Designing a minibinder against a Pseudomonas conjugal transfer protein

The target is a TrbM/KikA/MpfK family conjugal transfer protein from Pseudomonas.

Target sequence: MKFNRVIAGAMLAGLFALPMPSWADDPCEVTLCMWGAFNGVRPSECSSSYKKYFSIIKKKRGKIRWDQTADAREQYLSKCPTAEKDPINKIQSKFGKALG

Starting binder sequence: QREREEEERREDAEDERRRKQDFARLLREVIRRIKRARKRSSSSPESIIEILEEAKEFFKAFAERNDDNRDMMRILAKIFKNIIERFIKEAQ

Computed backbone of the complex, before any changes:
């Protein structure tokens, strides 16, 4: 048996958690879907992306910190290297401090 | 005159509806193809290449029909290309 494959398979929850969440919450797919929402279209295929984007909430002492929430949402979308600044800014101007 | 201005507003609204419908169709198909590629990505490099070529032909055909959506499609194409390139990298 190849030693490298066993070690890679033994890398625990961290590696398996990363591939699983990335399929459902890919920053590029979320940016695609939020760009659609900015342009007034919300196909049902984007439902998981909307849930991901709007689930990014920063709270302190039980209160939503809207400035920090918007910053965290922007940072998440910016993880997509081909997402341009202007579309991200437009998305954030409309949705960055919103719940849906 | 007012009747001419009202007709122009009506035509603009219809054009806006058409652009939204075209964009919704494009976005839906792009997301469906991404999900299909993820489902098939455990197969082989040939499967990923086939998915990429299908996606390129879809975009090409759509762009030829939808000049009015050029900016929206350019943004989608850049993001979509990145997603597909990552699929190829992860499949290797």
């Amino acid at each position: 048996m190849k030693f490298n494959r066993v070690i890679a398979g033994a890398m625990l929850a961290g590696l398996f958690a990363l591939p699983m969440p990335s399929w459902a919450d890919d920053p590029c797919e979320v940016t695609l879907c939020m760009w659609g929402a900015f342009n007034g279209v919300r196909p049902s295929e984007c439902s998981s992306s909307y849930k991901k984007y709007f689930s990014i909430i920063k709270k302190k002492r039980g209160k939503i910190r809207w400035d920090q929430t918007a910053d965290a949402r922007e940072q998440y979308l910016s993880k997509c290297p081909t997402a341009e600044k202007d579309p991200i800014n437009k998305i954030q101007s409309k949705f960055g401090k919103a719940l849906g | 005159q007012r009747e001419r201005e009202e007709e122009e507003r009506r035509e603009d609204a219809e054009d806006e509806r058409r652009r939204k419908q075209d964009f919704a169709r494009l976005l839906r198909e792009v997301i469906r193809r991404i999900k299909r590629a993820r489902k098939r990505s455990s197969s082989s490099p040939e499967s990923i290449i086939e998915i990429l070529e299908e996606a390129k032909e879809f975009f090409k055909a759509f762009a030829e029909r939808n000049d009015d959506n050029r900016d929206m499609m350019r943004i989608l194409a850049k993001i979509f290309k990145n997603i597909i390139e990552r699929f190829i990298k992860e499949a290797q």

Every structure and outcome here is a computed prediction, with no binding measurement behind it.

What happens with R38I? Arg38, in the binder's first helix, forms a salt bridge with target Glu29, lies against target Trp23 and hydrogen bonds to its backbone.

Result: The variant ranks far worse than the parent sequence. Isoleucine still meets Trp23 but can form neither polar link, which probably explains the drop. Binder Ile31 also loses contact with target Leu32, Cys33 and Cys46.

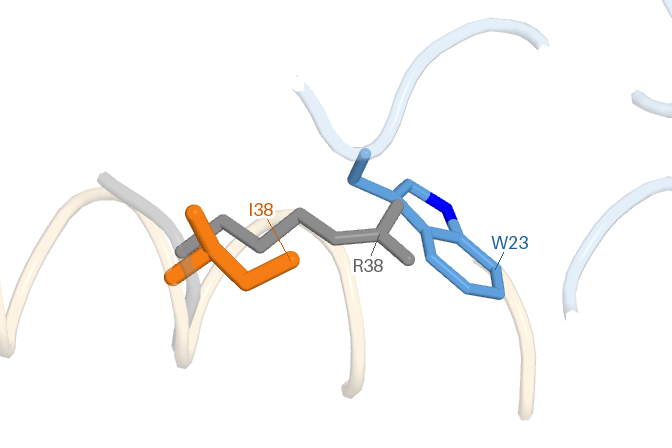
R38I near target Trp23, with the old binder overlaid on the new pose; the old side chain is gray, the new one orange and the target blue. Throughout, dashed lines are the polar contacts of just the one model drawn; the description keeps to bonds found in a majority of the models.

How does I83K fare? Ile83, in the binder's third helix, rests against target Cys28.

Result: Predicted affinity falls. Lysine finds no lasting partner, the binder moves, and its links to target Glu45, Cys46 and Glu84 are disturbed. A charged side chain seems a poor match for the nonpolar cysteine.

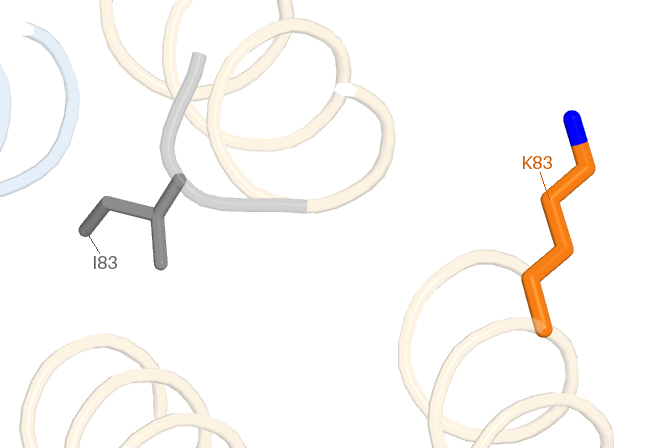
I83K, with the old binder overlaid on the new pose and no target residue near enough to show.

What about K35R, L76F and R86L together? Binder Lys35 hydrogen bonds to the backbone of target Glu45, Leu76 touches target Leu32, and Arg86 pairs with target Asp26.

Result: This variant ranks lower. Arg35 keeps the backbone bond and adds a salt bridge to Glu29, Phe76 reaches target Trp35 as well as Leu32, and Leu86 meets target Pro81. Salt bridges to target Asp26 and Glu84 disappear, which may outweigh the gains, but no single substitution can be blamed.

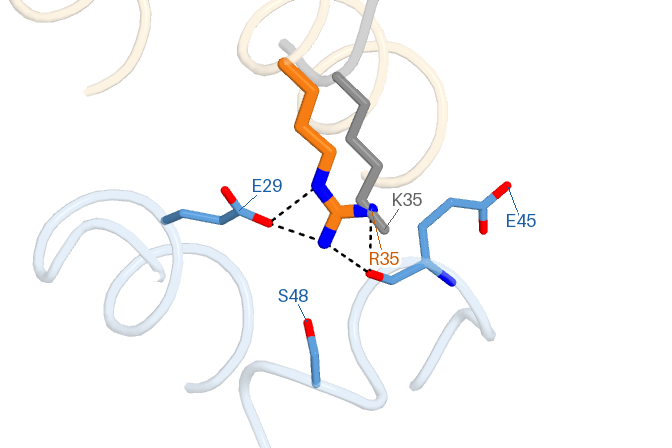
K35R with target Glu29, Glu45 and Ser48.

What does R74Q do? Arg74, in the binder's third helix, forms a salt bridge with Glu84 in a target loop.

Result: The ranking is essentially unchanged, and the parent sequence stays. Glutamine makes no persistent contact, so this bridge appears dispensable, perhaps because binder Lys78 also pairs with Glu84.

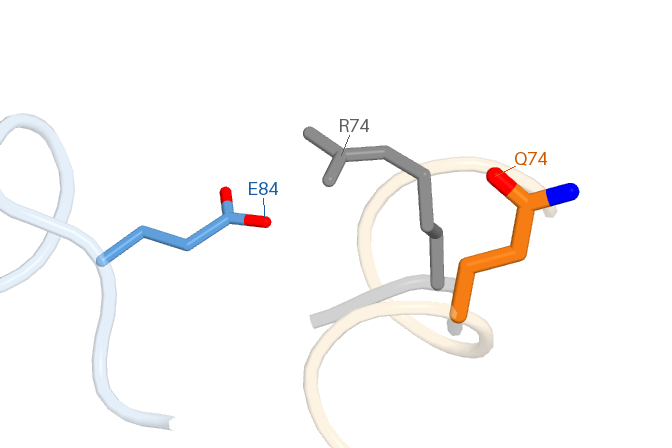
R74Q with target Glu84.

How does I79N compare? Ile79, also in the binder's third helix, sits against target Cys28 and Leu32.

Result: Predicted affinity rises, and this variant becomes the parent sequence. Asparagine keeps the Leu32 contact and hydrogen bonds to target Thr82. An amide plausibly suits this border between a nonpolar patch and a polar loop. Meanwhile, binder Lys35 trades its bond to the Glu45 backbone for one to target Ser48.

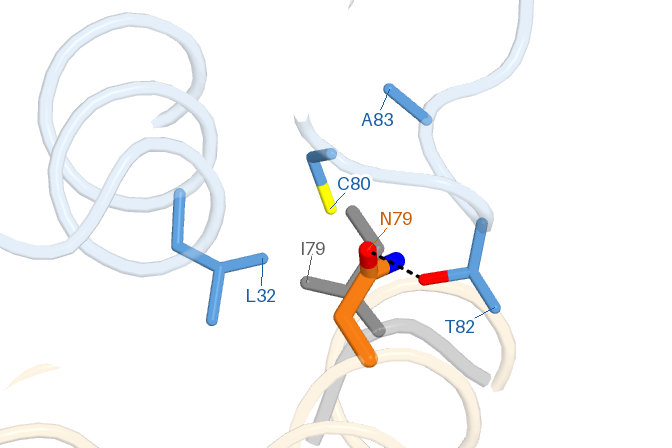
I79N with target Leu32, Cys80, Thr82 and Ala83, the old binder overlaid on the new pose.

What follows from R38F? In the current parent sequence, binder Arg38 still forms its salt bridge with target Glu29.

Result: The variant ranks far lower, and no reliable binding arrangement emerges, so new contacts cannot be read. Like isoleucine, phenylalanine cannot pair with a carboxylate, suggesting that this position needs arginine's charge or hydrogen bonding.

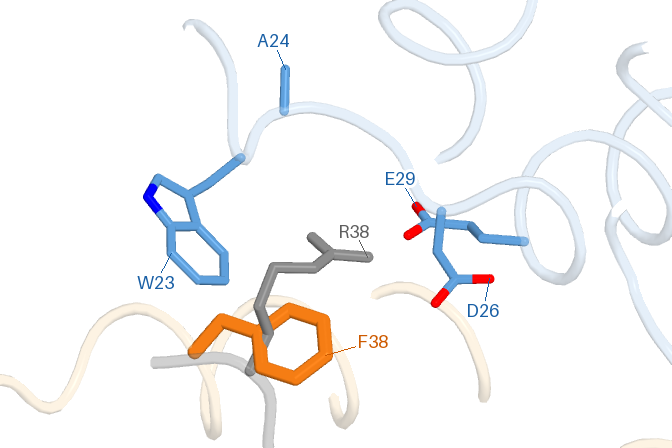
R38F, overlaid on the earlier design's pose, with target Trp23, Ala24, Asp26 and Glu29.

What is the effect of F87K? Phe87, late in the binder's third helix, only grazes target Asp26.

Result: Predicted affinity decreases sharply. Lysine lies against target Trp23 and forms no salt bridge with Asp26. The contacts do not explain so large a loss; phenylalanine may help support the binder's own fold.

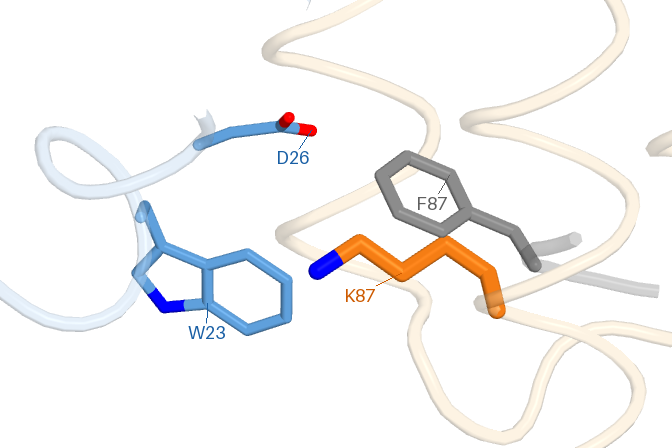
F87K with target Trp23 and Asp26.

Where does I75G lead? Ile75, in the binder's third helix, leans on the ring of target Trp35.

Result: The ranking is far worse. Glycine offers the ring no side chain, the binder settles differently, and its Arg74 and Asn79 lose target Glu84 and Leu32, respectively. Lost nonpolar contact and a more flexible helix could both contribute.

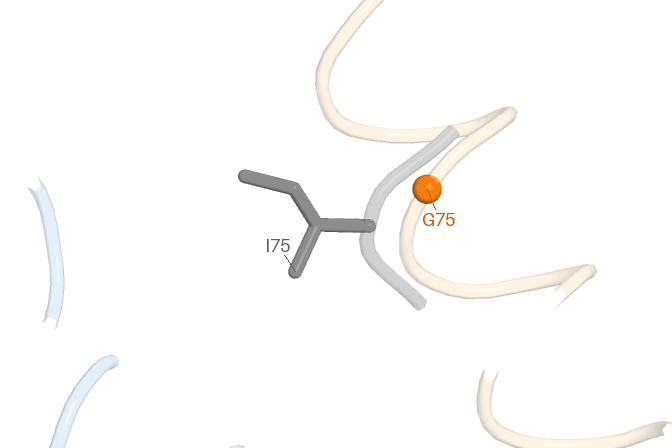
I75G, with the old binder overlaid on the new pose and no target residue near enough to show.

How do R38A, I75T and R86A behave together? Binder Arg38 and Arg86 pair with target Glu29 and Asp26, respectively, while Ile75 touches target Trp35.

Result: Predicted affinity falls steeply. Ala38 only brushes target Trp23 and Ala24, Thr75 has no stable partner, and Ala86 meets target Thr82 as the binder repositions. The loss fits the earlier variants at positions 38 and 75, though each substitution's share is unknown.

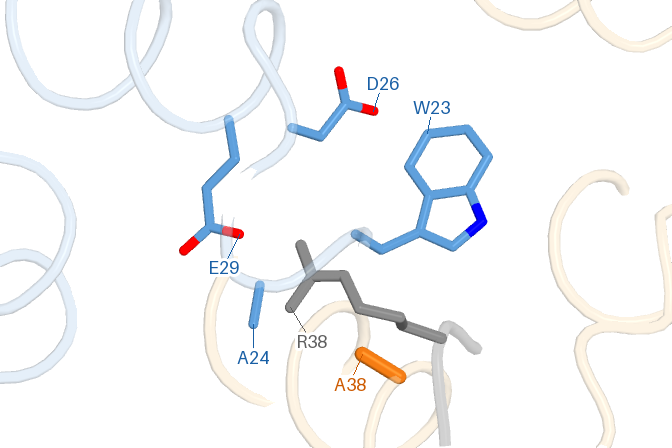
R38A with target Trp23, Ala24, Asp26 and Glu29.

What happens with F23H? Phe23, in the binder's first helix, lies across target Gly36, Asn39 and Val41.

Result: The variant ranks higher and takes over as the parent sequence. Histidine keeps Asn39 and Val41 but leaves Gly36, and binder Lys20 now reaches Val41. A smaller, more polar ring may sit more comfortably beside the asparagine, although no new hydrogen bond appears.

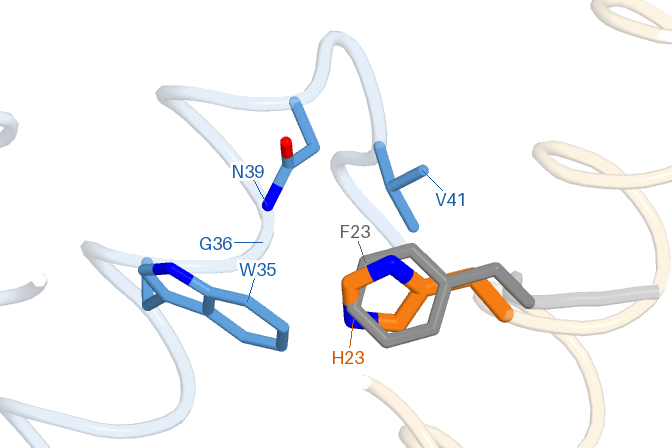
F23H with target Trp35, Gly36, Asn39 and Val41.

What of Q1N, E11G and M72Q in combination? Binder Gln1 is at the chain's tip, Glu11 in the first helix and Met72 in the third; none consistently touches the target in this parent sequence.

Result: Predicted affinity increases, and all three substitutions are carried forward. Asn1 and Gly11 remain off the interface, while Gln72 lies against target Trp35 and hydrogen bonds to it. That contact is a plausible contributor, but the combination does not isolate it.

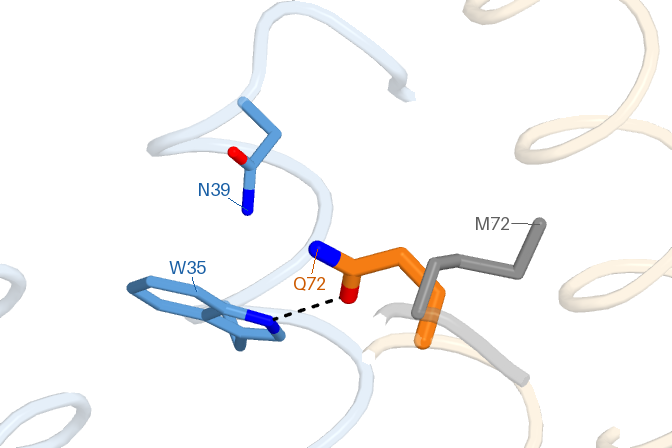
M72Q with target Trp35 and Asn39.

How do K35R, I75V and I83M fare together? Binder Lys35 now links to target Glu29 and Ser48, Ile75 touches target Trp35, and Ile83 touches target Cys28.

Result: This combination ranks far worse. All three positions keep their partners and add others: Arg35 reaches target Trp23 and the Glu45 backbone, Val75 target Pro87, and Met83 Glu29. However, binder Gln72 loses its hydrogen bond to Trp35. Extra contacts evidently need not mean a better fit.

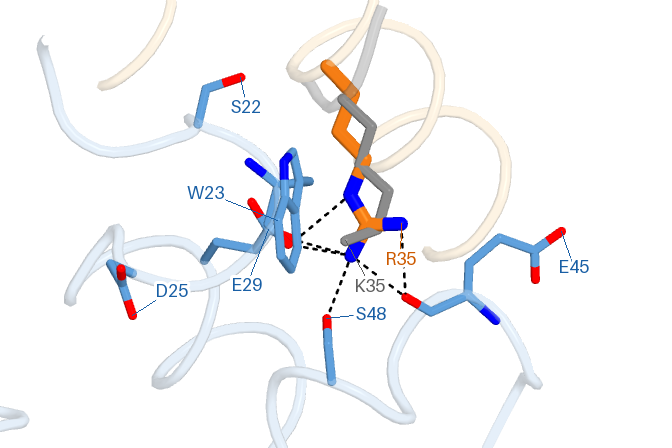
K35R with target Ser22, Trp23, Asp25, Glu29, Glu45 and Ser48.

What does I75V do alone? It shortens the binder side chain resting on target Trp35 by a single carbon.

Result: Again, predicted affinity falls a long way. Valine still touches Trp35, but binder Gln72 loses its hold on that residue entirely. Isoleucine's exact shape may keep both side chains seated, and this substitution could be enough to account for the preceding variant's drop.

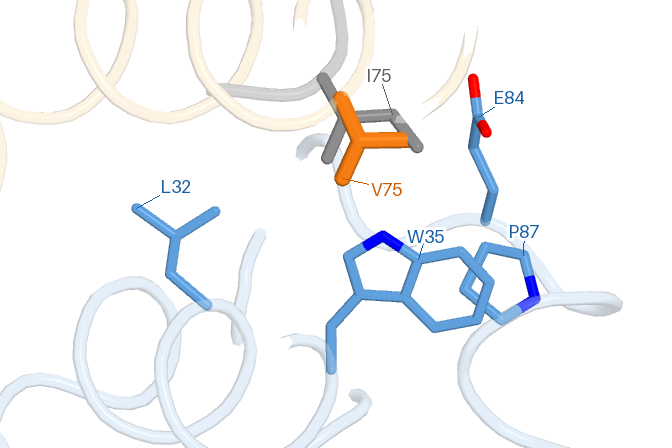
I75V with target Leu32, Trp35, Glu84 and Pro87.

What about S41P? Ser41, toward the end of the binder's first helix, has no regular contact with the target.

Result: The variant ranks much lower. Proline makes no contact either, yet binder Lys35 loses its salt bridge to target Glu29, and Gln72 its hydrogen bond to target Trp35. Proline lacks a backbone amide hydrogen and may distort the helix that presents Lys35 and Arg38.

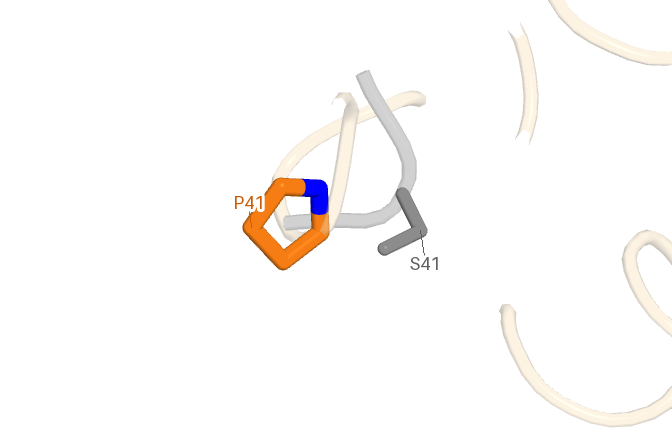
S41P, with no target residue near enough to show.

How does R28W compare? Arg28, in the binder's first helix, lies along target Glu45.

Result: The ranking is far worse, and the complex cannot be modelled with confidence. A rigid, bulky ring may fit poorly where a flexible, positive side chain met the glutamate, though there are no dependable contacts to confirm this.

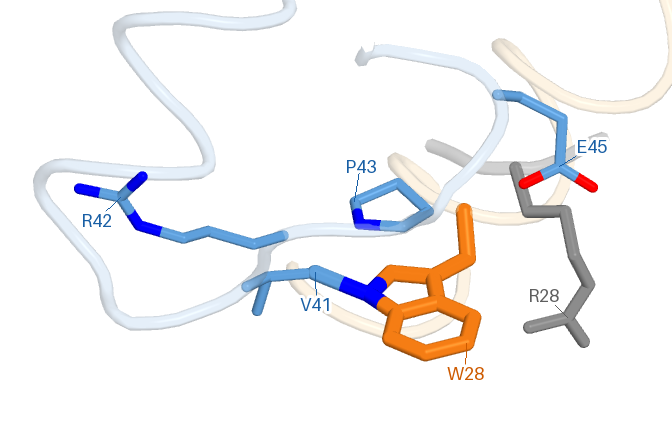
R28W with target Val41, Arg42, Pro43 and Glu45.

What comes of N82G? Asn82, in the binder's third helix, rests against Thr82 in a target loop.

Result: Predicted affinity decreases. Glycine scarcely reaches Thr82, and binder Lys35 loses its hydrogen bond to target Ser48. Removing the side chain probably costs both contact area and helix stability.

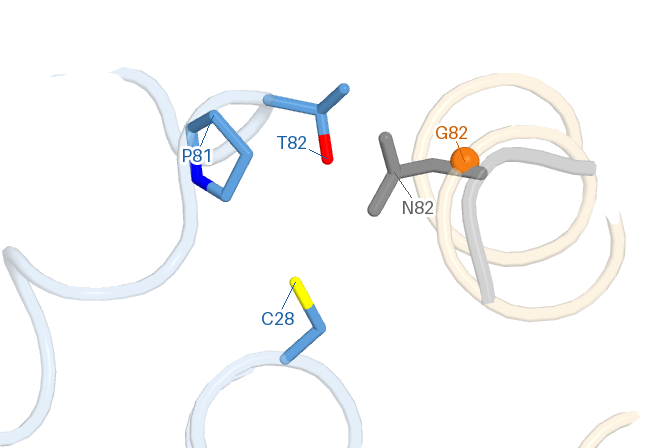
N82G with target Cys28, Pro81 and Thr82.

How do K35F, R74A and I75L behave together? Binder Lys35 links to target Glu29 and Ser48, Arg74 pairs with target Glu84, and Ile75 touches target Trp35.

Result: The variant ranks far below the parent sequence. Phe35 trades polar links for contact with target Glu29, Cys33, Glu45 and Cys46, Ala74 has no partner, and Leu75 meets target Trp35 and Pro87. The binder reorients, pulling its Lys20 and His23 off target Val41. Since R74Q made little difference, positions 35 and 75 are the likelier causes, but neither is isolated here.

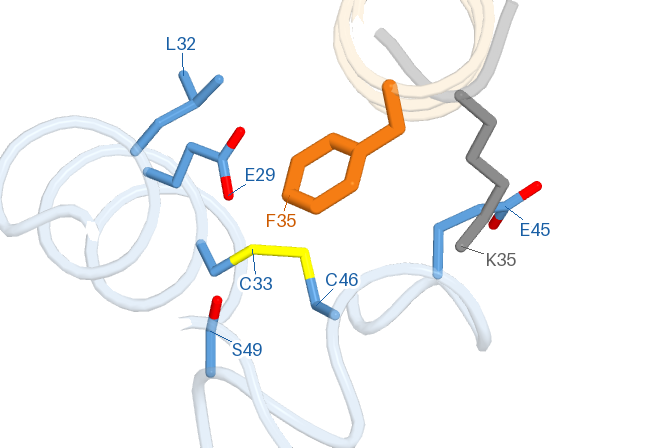
K35F with target Glu29, Leu32, Cys33, Glu45, Cys46 and Ser49, the old binder overlaid on the new pose.

The best design overall carries Q1N, E11G, F23H, M72Q and I79N. It ranks far better than the start, and its interface is predicted with confidence.

Final binder sequence: NREREEEERRGDAEDERRRKQDHARLLREVIRRIKRARKRSSSSPESIIEILEEAKEFFKAFAERNDDNRDQMRILAKNFKNIIERFIKEAQ

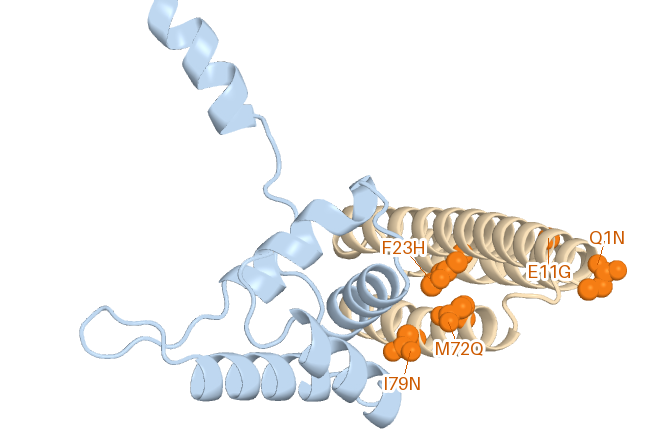
The final complex, with the target pale blue, the binder pale orange and side chains that differ from the start as orange spheres.

What, then, does this target want? On the binder's first helix, the predictions favor positive side chains facing the target's acidic residues: Arg38 and Lys35 at Glu29, and Arg28 and Arg32 at Glu45. The evidence is strongest for Arg38. Binder Leu27 and Ile31 supply nonpolar contact around target Leu32, Cys33 and Pro43, while histidine is preferred to phenylalanine beside target Asn39 and Val41.

On the third helix, they favor isoleucine at position 75 against target Trp35, nonpolar Ile83 against target Cys28, and asparagines at 79 and 82 beside target Thr82. Binder Gln72 hydrogen bonds to Trp35, though its benefit was never tested alone. Binder Arg86 pairs with target Asp26 and Lys78 with target Glu84, while Arg74 appears replaceable.

The predictions argue against nonpolar replacements for binder Arg38, smaller side chains at 75, tryptophan at 28, lysine at 83 or 87, glycine at 82 and proline at 41. They favor snug nonpolar contacts bordered by well-matched polar groups, held on intact helices.